# Antibody swaps against a Mesorhizobium MIR domain-containing protein

Target sequence: MGNFKVEMMDGDAVLKSTEVQSNSDVQAAKSAVTKPVEPGRAGNGSWLRVTHIASGRTSQFRFA

Starting heavy and light variable domains, each numbered sequentially: VH: QVQLPESGPRLVKPSETLSLTCSVSGESISTSRLSLTWIRQHPGKGLEWIGNIFSFGVAFYSPSLKTRLTISIDTSKNQFYLRLNSATAADTAVYYCARGRIRGRRRYVIIHGLFVWGQGTTVTVSS VL: DIVMTQSPLSLPVTPGEPASISCRSSQSLKNEIGILLLDWYLQKPGQSPQLLIYLASNRASGVPDRFSGSGSGTYFTLKISRVEAEDVGVYYCMQDLQFESTFGQGTKVEIK

The predicted pose of the binder on its target:
Amino acid sequence: MGNFKVEMMDGDAVLKSTEVQSNSDVQAAKSAVTKPVEPGRAGNGSWLRVTHIASGRTSQFRFA
Amino acid sequence: QVQLPESGPRLVKPSETLSLTCSVSGESISTSRLSLTWIRQHPGKGLEWIGNIFSFGVAFYSPSLKTRLTISIDTSKNQFYLRLNSATAADTAVYYCARGRIRGRRRYVIIHGLFVWGQGTTVTVSS
Amino acid sequence: DIVMTQSPLSLPVTPGEPASISCRSSQSLKNEIGILLLDWYLQKPGQSPQLLIYLASNRASGVPDRFSGSGSGTYFTLKISRVEAEDVGVYYCMQDLQFESTFGQGTKVEIK
């Protein structure tokens, strides 16, 4: 269990942000939205940036 | 001024799907950066935010409704939609659609309020 | 979820006098660059809601300058410097910080 920041991105700009407790960055991303997500950023547009708050490690997720 | 007329059946039977359409006029969903929002108001009660969809196609839902709620866009018709499955009498309300503009500021984009609202449509869920 | 609490729930007013409505959030509505994500709406009797104030203090287009908003992280105020009869209705605050927005329960303003 850790604290994650999930940011909804519009290109390189942050639109919205939330914090969730989760077991992983993948689970944090999936729990924050209802649309399916996959690891990695593919192209421009909207995506999720997930930050593990304690370590500062970030991950990227795209909408399926 | 620009209007957002809501349309759809006014009477819905329990367990059926409540479906509403909001027509956007005055600007294009495909070229404008918008938050397209559904709000409802139960008889004699306050406003309840139920969900939105951004013009780039990502939707968010009230936690209390998210298992039954779908919001979608059709850019060719310049419309967005509400579907609420498994309707009950507790879903009886006036439903509003509304829109807000998204504007950039210092590596952030911010919704600048819901500046245009529809006139609302009453949906009754009753057998 | 952020809880939005308005006070008072009912506000009888006399035309020409000032009025003040408050809205408290269960957590800060300030984002990372200091913007307060709190909007105010008015629903006049028999009408759809209309935007009054966005981002805590900015008047929407066409809103008279007798309306003003202010606030800090968790506490926000809407003021009407001199109430007019047309200002009756229900006032709502709404947070737009989280992915899911939340309205306050409303403050009914009416002439006493």
């Amino acid at each position: 269990m850790g604290n994650f920041k999930v940011e909804m991105m519009d290109g390189d700009a942050v639109l919205k942000s939330t914090e969730v407790q989760s077991n992983s960055d993948v689970q944090a991303a999936k729990s924050a939205v209802t649309k399916p997500v996959e690891p990695g950023r593919a192209g421009n547009g909207s995506w999720l940036r997930v930050t593990h708050i304690a370590s500062g490690r970030t991950s990227q997720f795209r909408f399926a | 001024q620009v209007q957002l007329p809501e349309s759809g059946p006014r009477l819905v039977k329990p367990s059926e799907t409540l479906s509403l359409t909001c027509s956007v006029s005055g600007e294009s969903i495909s070229t404008s950066r918008l938050s397209l929002t559904w709000i409802r108001q139960h008889p004699g009660k306050g406003l309840e935010w139920i969900g939105n969809i951004f013009s780039f196609g990502v939707a968010f839902y009230s936690p209390s409704l998210k298992t039954r709620l779908t919001i979608s866009i059709d850019t060719s018709k310049n419309q967005f939609y509400l579907r609420l499955n498994s309707a009950t009498a507790a879903d009886t309300a006036v439903y509003y659609c509304a829109r807000g503009r998204i504007r950039g500021r210092r590596r952030y984009v911010i919704i600048h309020g819901l500046f245009v609202w529809g006139q609302g449509t009453t949906v009754t869920v009753s057998s | 979820d952020i809880v939005m609490t308005q006070s008072p729930l009912s506000l009888p007013v006399t035309p020409g006098e000032p009025a003040s409505i408050s809205c408290r959030s269960s957590q800060s509505l300030k984002n990372e660059i200091g913007i307060l994500l709190l909007d105010w709406y008015l629903q006049k009797p028999g009408q759809s809601p209309q935007l009054l104030i966005y981002l805590a203090s900015n008047r929407a287009s066409g809103v008279p300058d007798r309306f003003s908003g202010s606030g800090s992280g968790t506490y926000f105020t809407l003021k009407i410097s001199r109430v007019e009869a047309e200002d009756v209705g229900v006032y709502y605050c709404m947070q737009d910080l989280q992915f899911e927005s939340t309205f306050g329960q409303g403050t009914k303003v009416e002439i006493k």

The structures and binding effects described here may be plausible, but they are computed, not measured.

## Heavy Arg107 to Tyr

Does this swap weaken binding? No, predicted binding looks unaffected. This CDR-H3 residue hydrogen-bonds to target Val14, backbone to backbone, which either side chain allows. The starting design remains the template for further swaps.

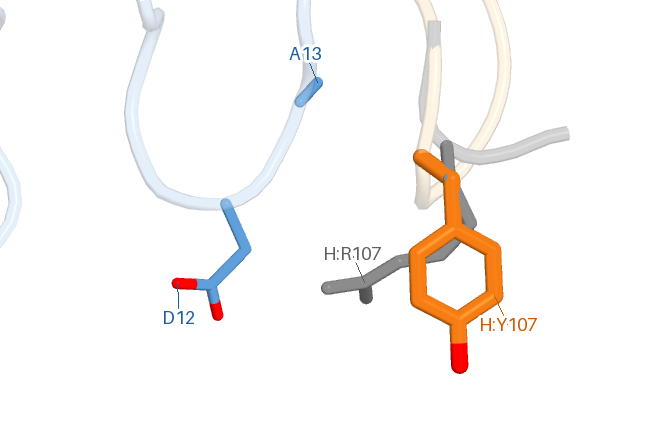
Heavy Arg107 to Tyr near target Asp12 and Ala13, with the old side chain gray, the new one orange and target residues blue. Only one of the repeated predictions is pictured each time, with dashes for its possible hydrogen bonds; the text follows the consensus of the predictions, so the two can differ.

## Heavy Phe56 to Ser, light Glu32 to His

What is expected of this pair? Binding is likely impaired, so the template stays. In CDR-H2, Ser56 trades packing against target Met8, Leu15 and Ser46 for a hydrogen bond to Ser46. In CDR-L1, His32 gives up a salt bridge to target Lys5 and only grazes Val14. Either loss could matter.

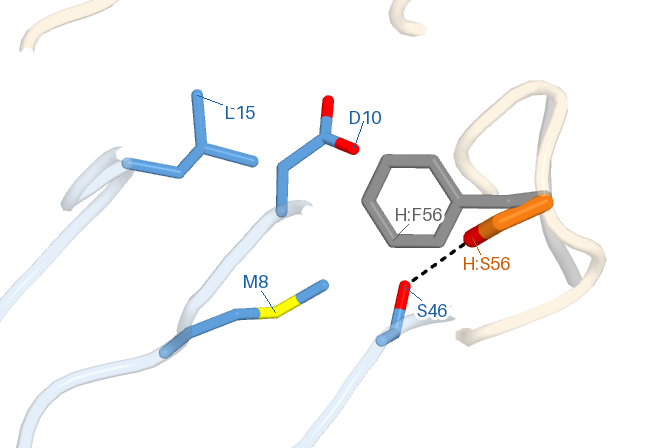
Heavy Phe56 to Ser, with target Met8, Asp10, Leu15 and Ser46.

## Heavy Ser55 to His, heavy Val109 to Leu

Do these swaps strengthen binding? Yes, the prediction improves, and this design becomes the template. Ser55 has no steady contact, whereas the longer histidine hydrogen-bonds to target Asp10. In CDR-H3, Leu109 keeps valine's contacts with target Ala13, Val14 and Leu15 and also reaches Asp10. Both swaps engage that aspartate, so neither gets sole credit.

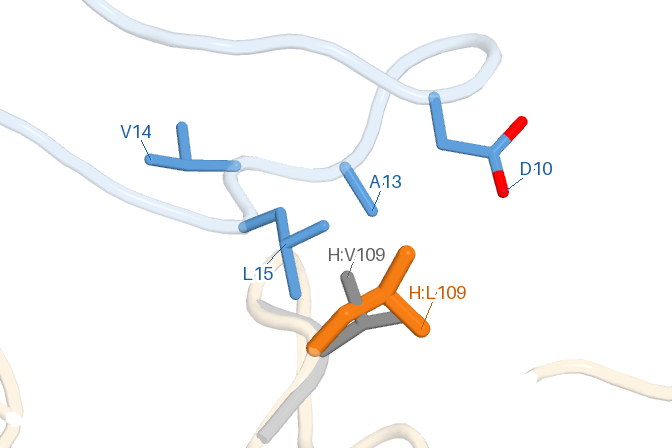
Heavy Val109 to Leu, with target Asp10, Ala13, Val14 and Leu15.

## Heavy Leu109 to Ala, light Leu37 to Met, light Gln98 to Gly

Is this design better, worse or the same? Better, as modelled, and it is the new template. Ala109 lets go of target Asp10 and Ala13 but retains Leu15 and the backbone bond to Val14. Gly98 in CDR-L3 preserves a backbone bond to target Lys16, and light position 37 makes no steady contact either way. These contacts leave the gain unexplained.

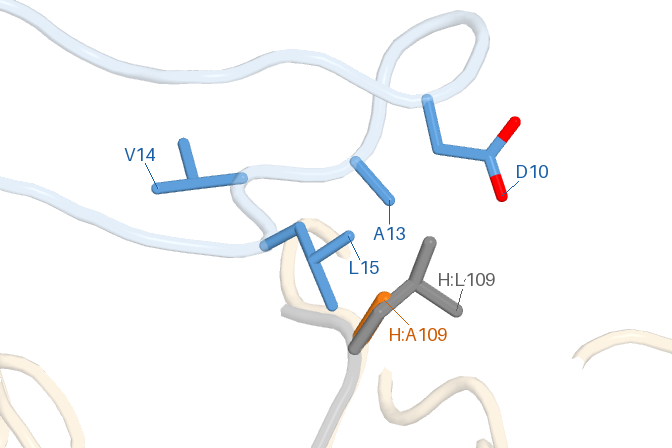
Heavy Leu109 to Ala, with target Asp10, Ala13, Val14 and Leu15.

## Heavy Phe56 to Tyr, heavy Val58 to Ile

Does this pair weaken binding? Yes, it is predicted to, and the template stays. Tyr56 keeps the ring's contacts, while Ile58 adds target Met8 and Lys35 to its contact with Phe63. However, heavy His55 loses its bond to target Asp10, perhaps because the added bulk shifts CDR-H2.

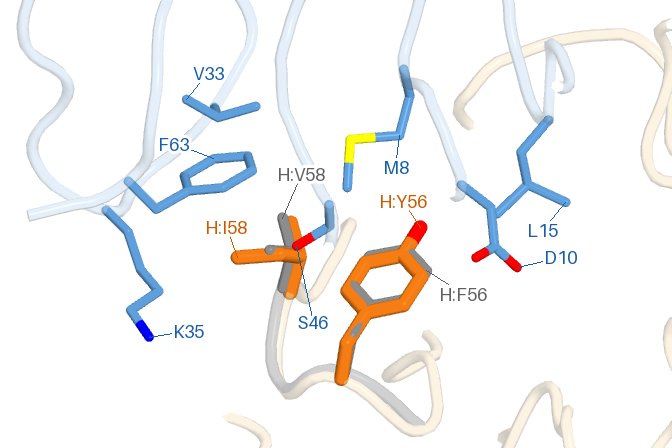
Heavy Phe56 to Tyr and Val58 to Ile, with target residues including Met8, Asp10, Lys35 and Phe63.

## Heavy His55 to Ala, Tyr108 to Arg and Ala109 to Val

How is this trio expected to fare? Binding is likely much weaker, so the template stands. Ala55 cannot hydrogen-bond to target Asp10, Arg108 loses tyrosine's packing on Val14, and Val109 touches only Ala13. Heavy positions 107 and 109 both lose their backbone bonds to target Val14, and new light-chain bonds to Lys16 and Ser17 apparently cannot compensate.

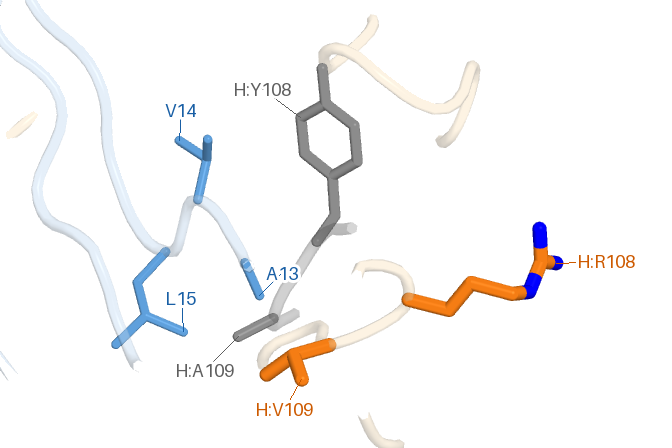
Heavy Tyr108 to Arg and Ala109 to Val, with target Ala13, Val14 and Leu15.

## Heavy Gly104 to Leu

Does this swap strengthen binding? No, computed binding stays about the same, and the template is unchanged. Glycine makes no steady contact from this CDR-H3 position, and leucine merely brushes target Ala13, probably burying too little surface to help.

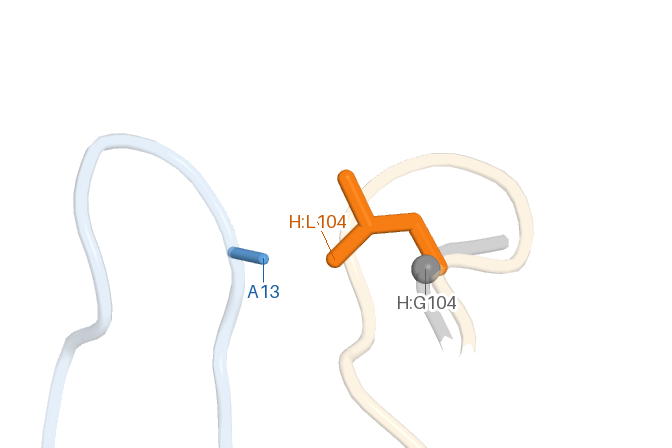
Heavy Gly104 to Leu, with target Ala13.

## Heavy Arg33 to Phe, light Gly98 to Ala

Is this design better, worse or the same? Far worse, by prediction, so it is set aside. In CDR-H1, an uncharged ring replaces the salt bridge to target Asp10, and heavy His55 also loses its bond there. Light Ala98 keeps the backbone bond to target Lys16. Stripping Asp10 of its partners is the likelier cause, though the swaps are not tested separately.

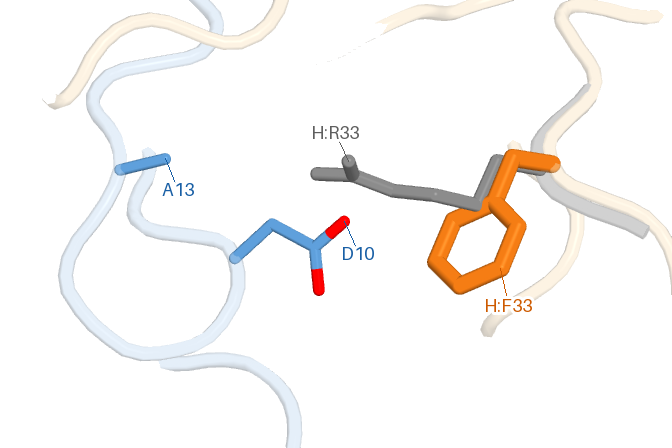
Heavy Arg33 to Phe, with target Asp10 and Ala13.

## Heavy His55 to Ser, heavy Ala109 to Val

Do these swaps weaken binding? Yes, sharply in the prediction, and the template stays. Val109 keeps the backbone bond to target Val14 and adds packing on Ala13, but Ser55 drops the bond to Asp10. Heavy Phe56 also leaves target Asp10, and heavy Ile102 leaves Leu15. This suggests His55 matters, although valine may share the blame.

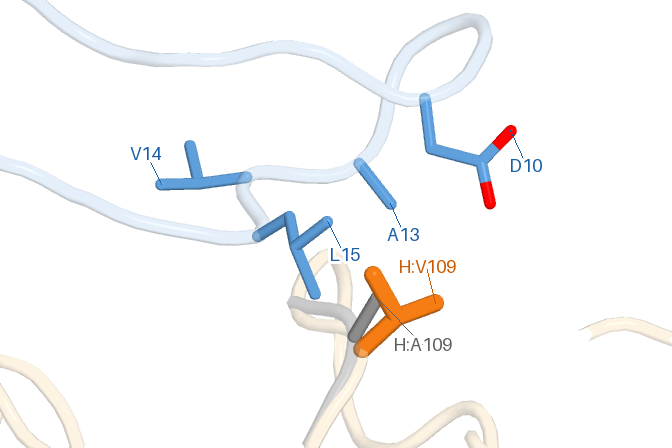
Heavy Ala109 to Val, with target Asp10, Ala13, Val14 and Leu15.

## Heavy Tyr108 to Arg, heavy Ala109 to Tyr

What is the expected outcome here? Binding is likely much impaired, and neither swap is kept. Arg108 has no steady contact, and Tyr109 packs only on target Ala13. Both backbone bonds to target Val14 vanish, as does light Glu32's salt bridge to Lys5. Both designs with Arg108 lose this backbone pairing, so Tyr108 may help hold it in place.

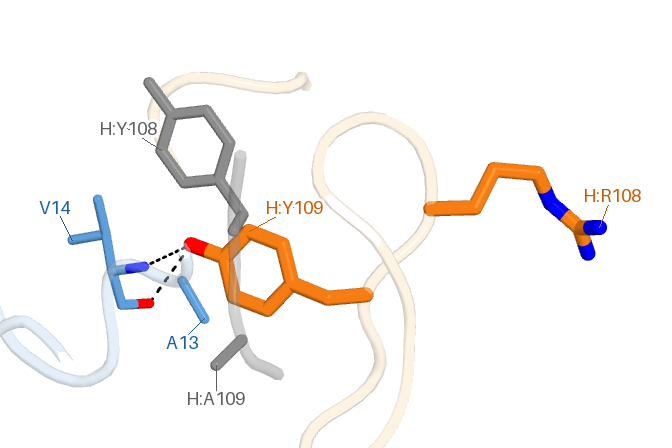
Heavy Tyr108 to Arg and Ala109 to Tyr near target Ala13 and Val14, with the old binder laid onto the new pose.

## Heavy Phe56 to Ser

Does this swap alone strengthen binding? No, predicted binding gets weaker, and the template keeps Phe56. Serine hydrogen-bonds to target Ser46 but abandons the ring's packing across Met8, Asp10, Leu15 and Ser46. One polar bond seems a poor trade for covering this partly hydrophobic patch.

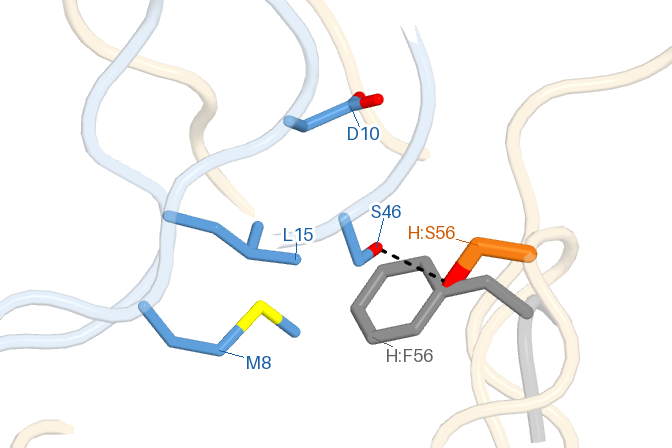
Heavy Phe56 to Ser, with target Met8, Asp10, Leu15 and Ser46.

## Heavy Tyr61 to Thr, Arg107 to Tyr and Ala109 to Phe

Is this design better, worse or the same? Worse, as computed, so the template holds. In CDR-H2, Thr61 only skims target Thr34, where tyrosine packs. Phe109 adds target Asp10 and Ala13, and the backbone bonds to Val14 survive. Tyr107 made little difference alone, so lost packing at 61 or bulk at 109 is the more likely cause.

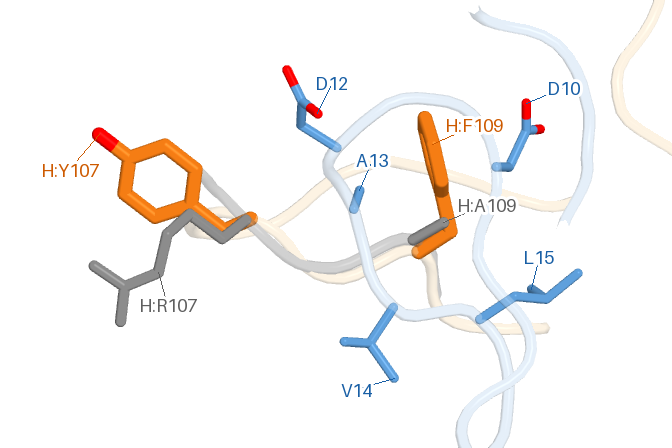
Heavy Arg107 to Tyr and Ala109 to Phe, with target Asp10, Asp12, Ala13, Val14 and Leu15.

## Heavy Phe60 to Leu

Does this swap weaken binding? No, it is predicted to strengthen it, and this design becomes the template. Phe60 in CDR-H2 rests on target Val33, whereas leucine packs on Met8. Heavy Phe54 and Val58 now reach Met8 too, suggesting that the smaller side chain lets a hydrophobic cluster close around the methionine.

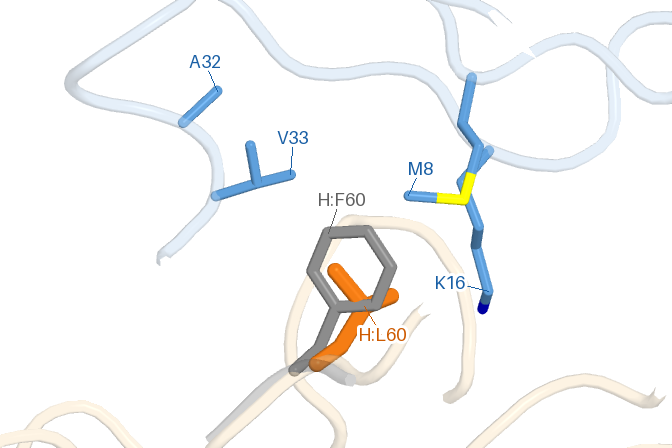
Heavy Phe60 to Leu, with target Met8, Lys16, Ala32 and Val33.

## Light Asp96 to Asn, Leu97 to Asn and Phe99 to Leu

What is expected of these CDR-L3 swaps? Binding is likely far weaker, and the template stays. Neutral Asn96 keeps the backbone bond to target Lys16 but loses the salt bridge. Position 97 makes only glancing contact either way. Leu99 retains target Lys16, Thr18 and Ala32 but misses Met8 and Ser17. Lost charge and lost packing may both contribute.

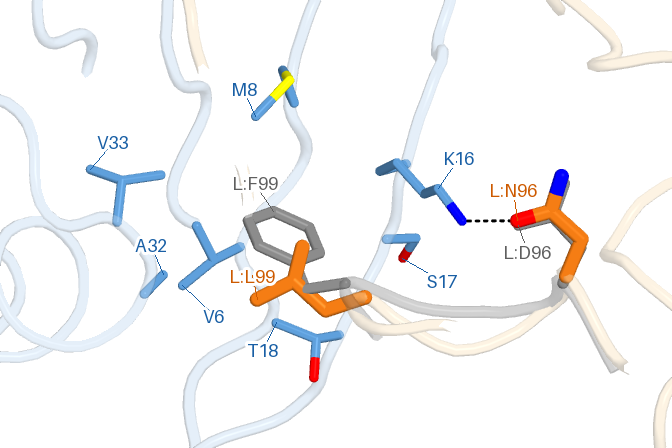
Light Asp96 to Asn and Phe99 to Leu, with target residues including Met8, Lys16, Ser17 and Thr18.

## Heavy Phe54 to Glu, light Phe99 to Asn

Does this pair strengthen binding? No, modelled binding gets much weaker, and neither swap is kept. Both rings pack on target Met8 and Lys16, and neither replacement does. Glu54 retains only target Leu15, while Asn99 touches Thr18 and hydrogen-bonds to the Ala32 backbone. Polar side chains probably suit the surface around Met8 poorly.

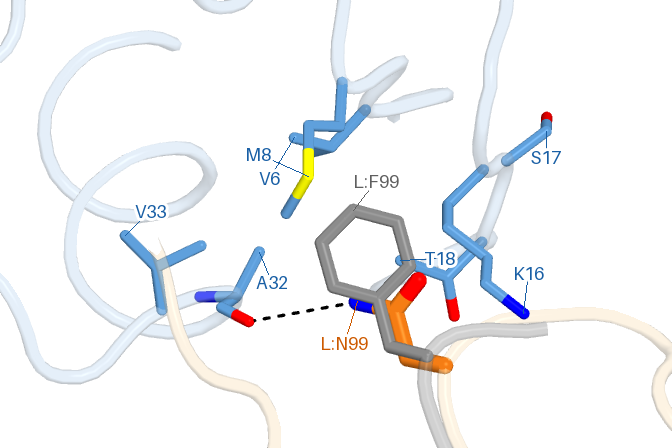
Light Phe99 to Asn, with target residues including Met8, Lys16, Thr18 and Ala32.

## What this target wants

The best design overall carries heavy Ser55 to His, Phe60 to Leu and Val109 to Ala, plus light Leu37 to Met and Gln98 to Gly. It is predicted to bind far better than the start, with a confidently modelled interface.

Its sequence: VH: QVQLPESGPRLVKPSETLSLTCSVSGESISTSRLSLTWIRQHPGKGLEWIGNIFHFGVALYSPSLKTRLTISIDTSKNQFYLRLNSATAADTAVYYCARGRIRGRRRYAIIHGLFVWGQGTTVTVSS VL: DIVMTQSPLSLPVTPGEPASISCRSSQSLKNEIGILMLDWYLQKPGQSPQLLIYLASNRASGVPDRFSGSGSGTYFTLKISRVEAEDVGVYYCMQDLGFESTFGQGTKVEIK

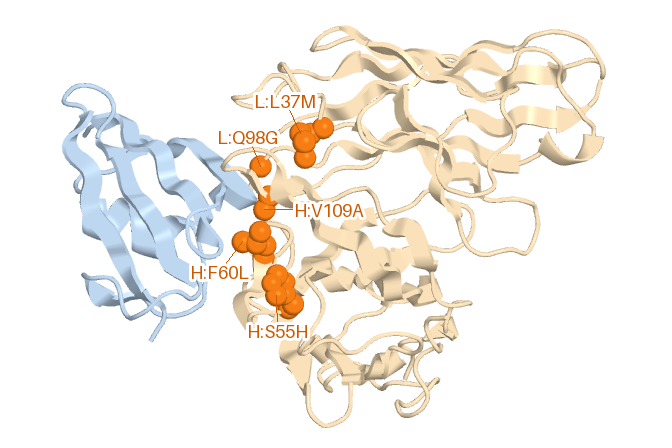
The whole final complex, with the target pale blue, the binder pale orange and side chains that differ from the start as orange spheres.

The predictions favor hydrophobic cover around target Met8 and Leu15, with phenylalanine at heavy 54, heavy 56 and light 99, and valine at heavy 58. Leucine at heavy 60 is the only swap shown to help on its own.

They also favor matched polar partners: heavy Arg33 and His55 for target Asp10, light Asp96 for Lys16, and light Glu32 for Lys5. At target Val14, they favor backbone pairing through heavy 107 and 109, with tyrosine at 108. Position 107 accepts arginine or tyrosine, while the best design has a small alanine at 109. Most of these preferences come from combined swaps, so they are inferences.

The predictions argue against replacing the packing rings with polar side chains, removing the partners of target Asp10 or Lys16, and adding bulk simply to make more contacts.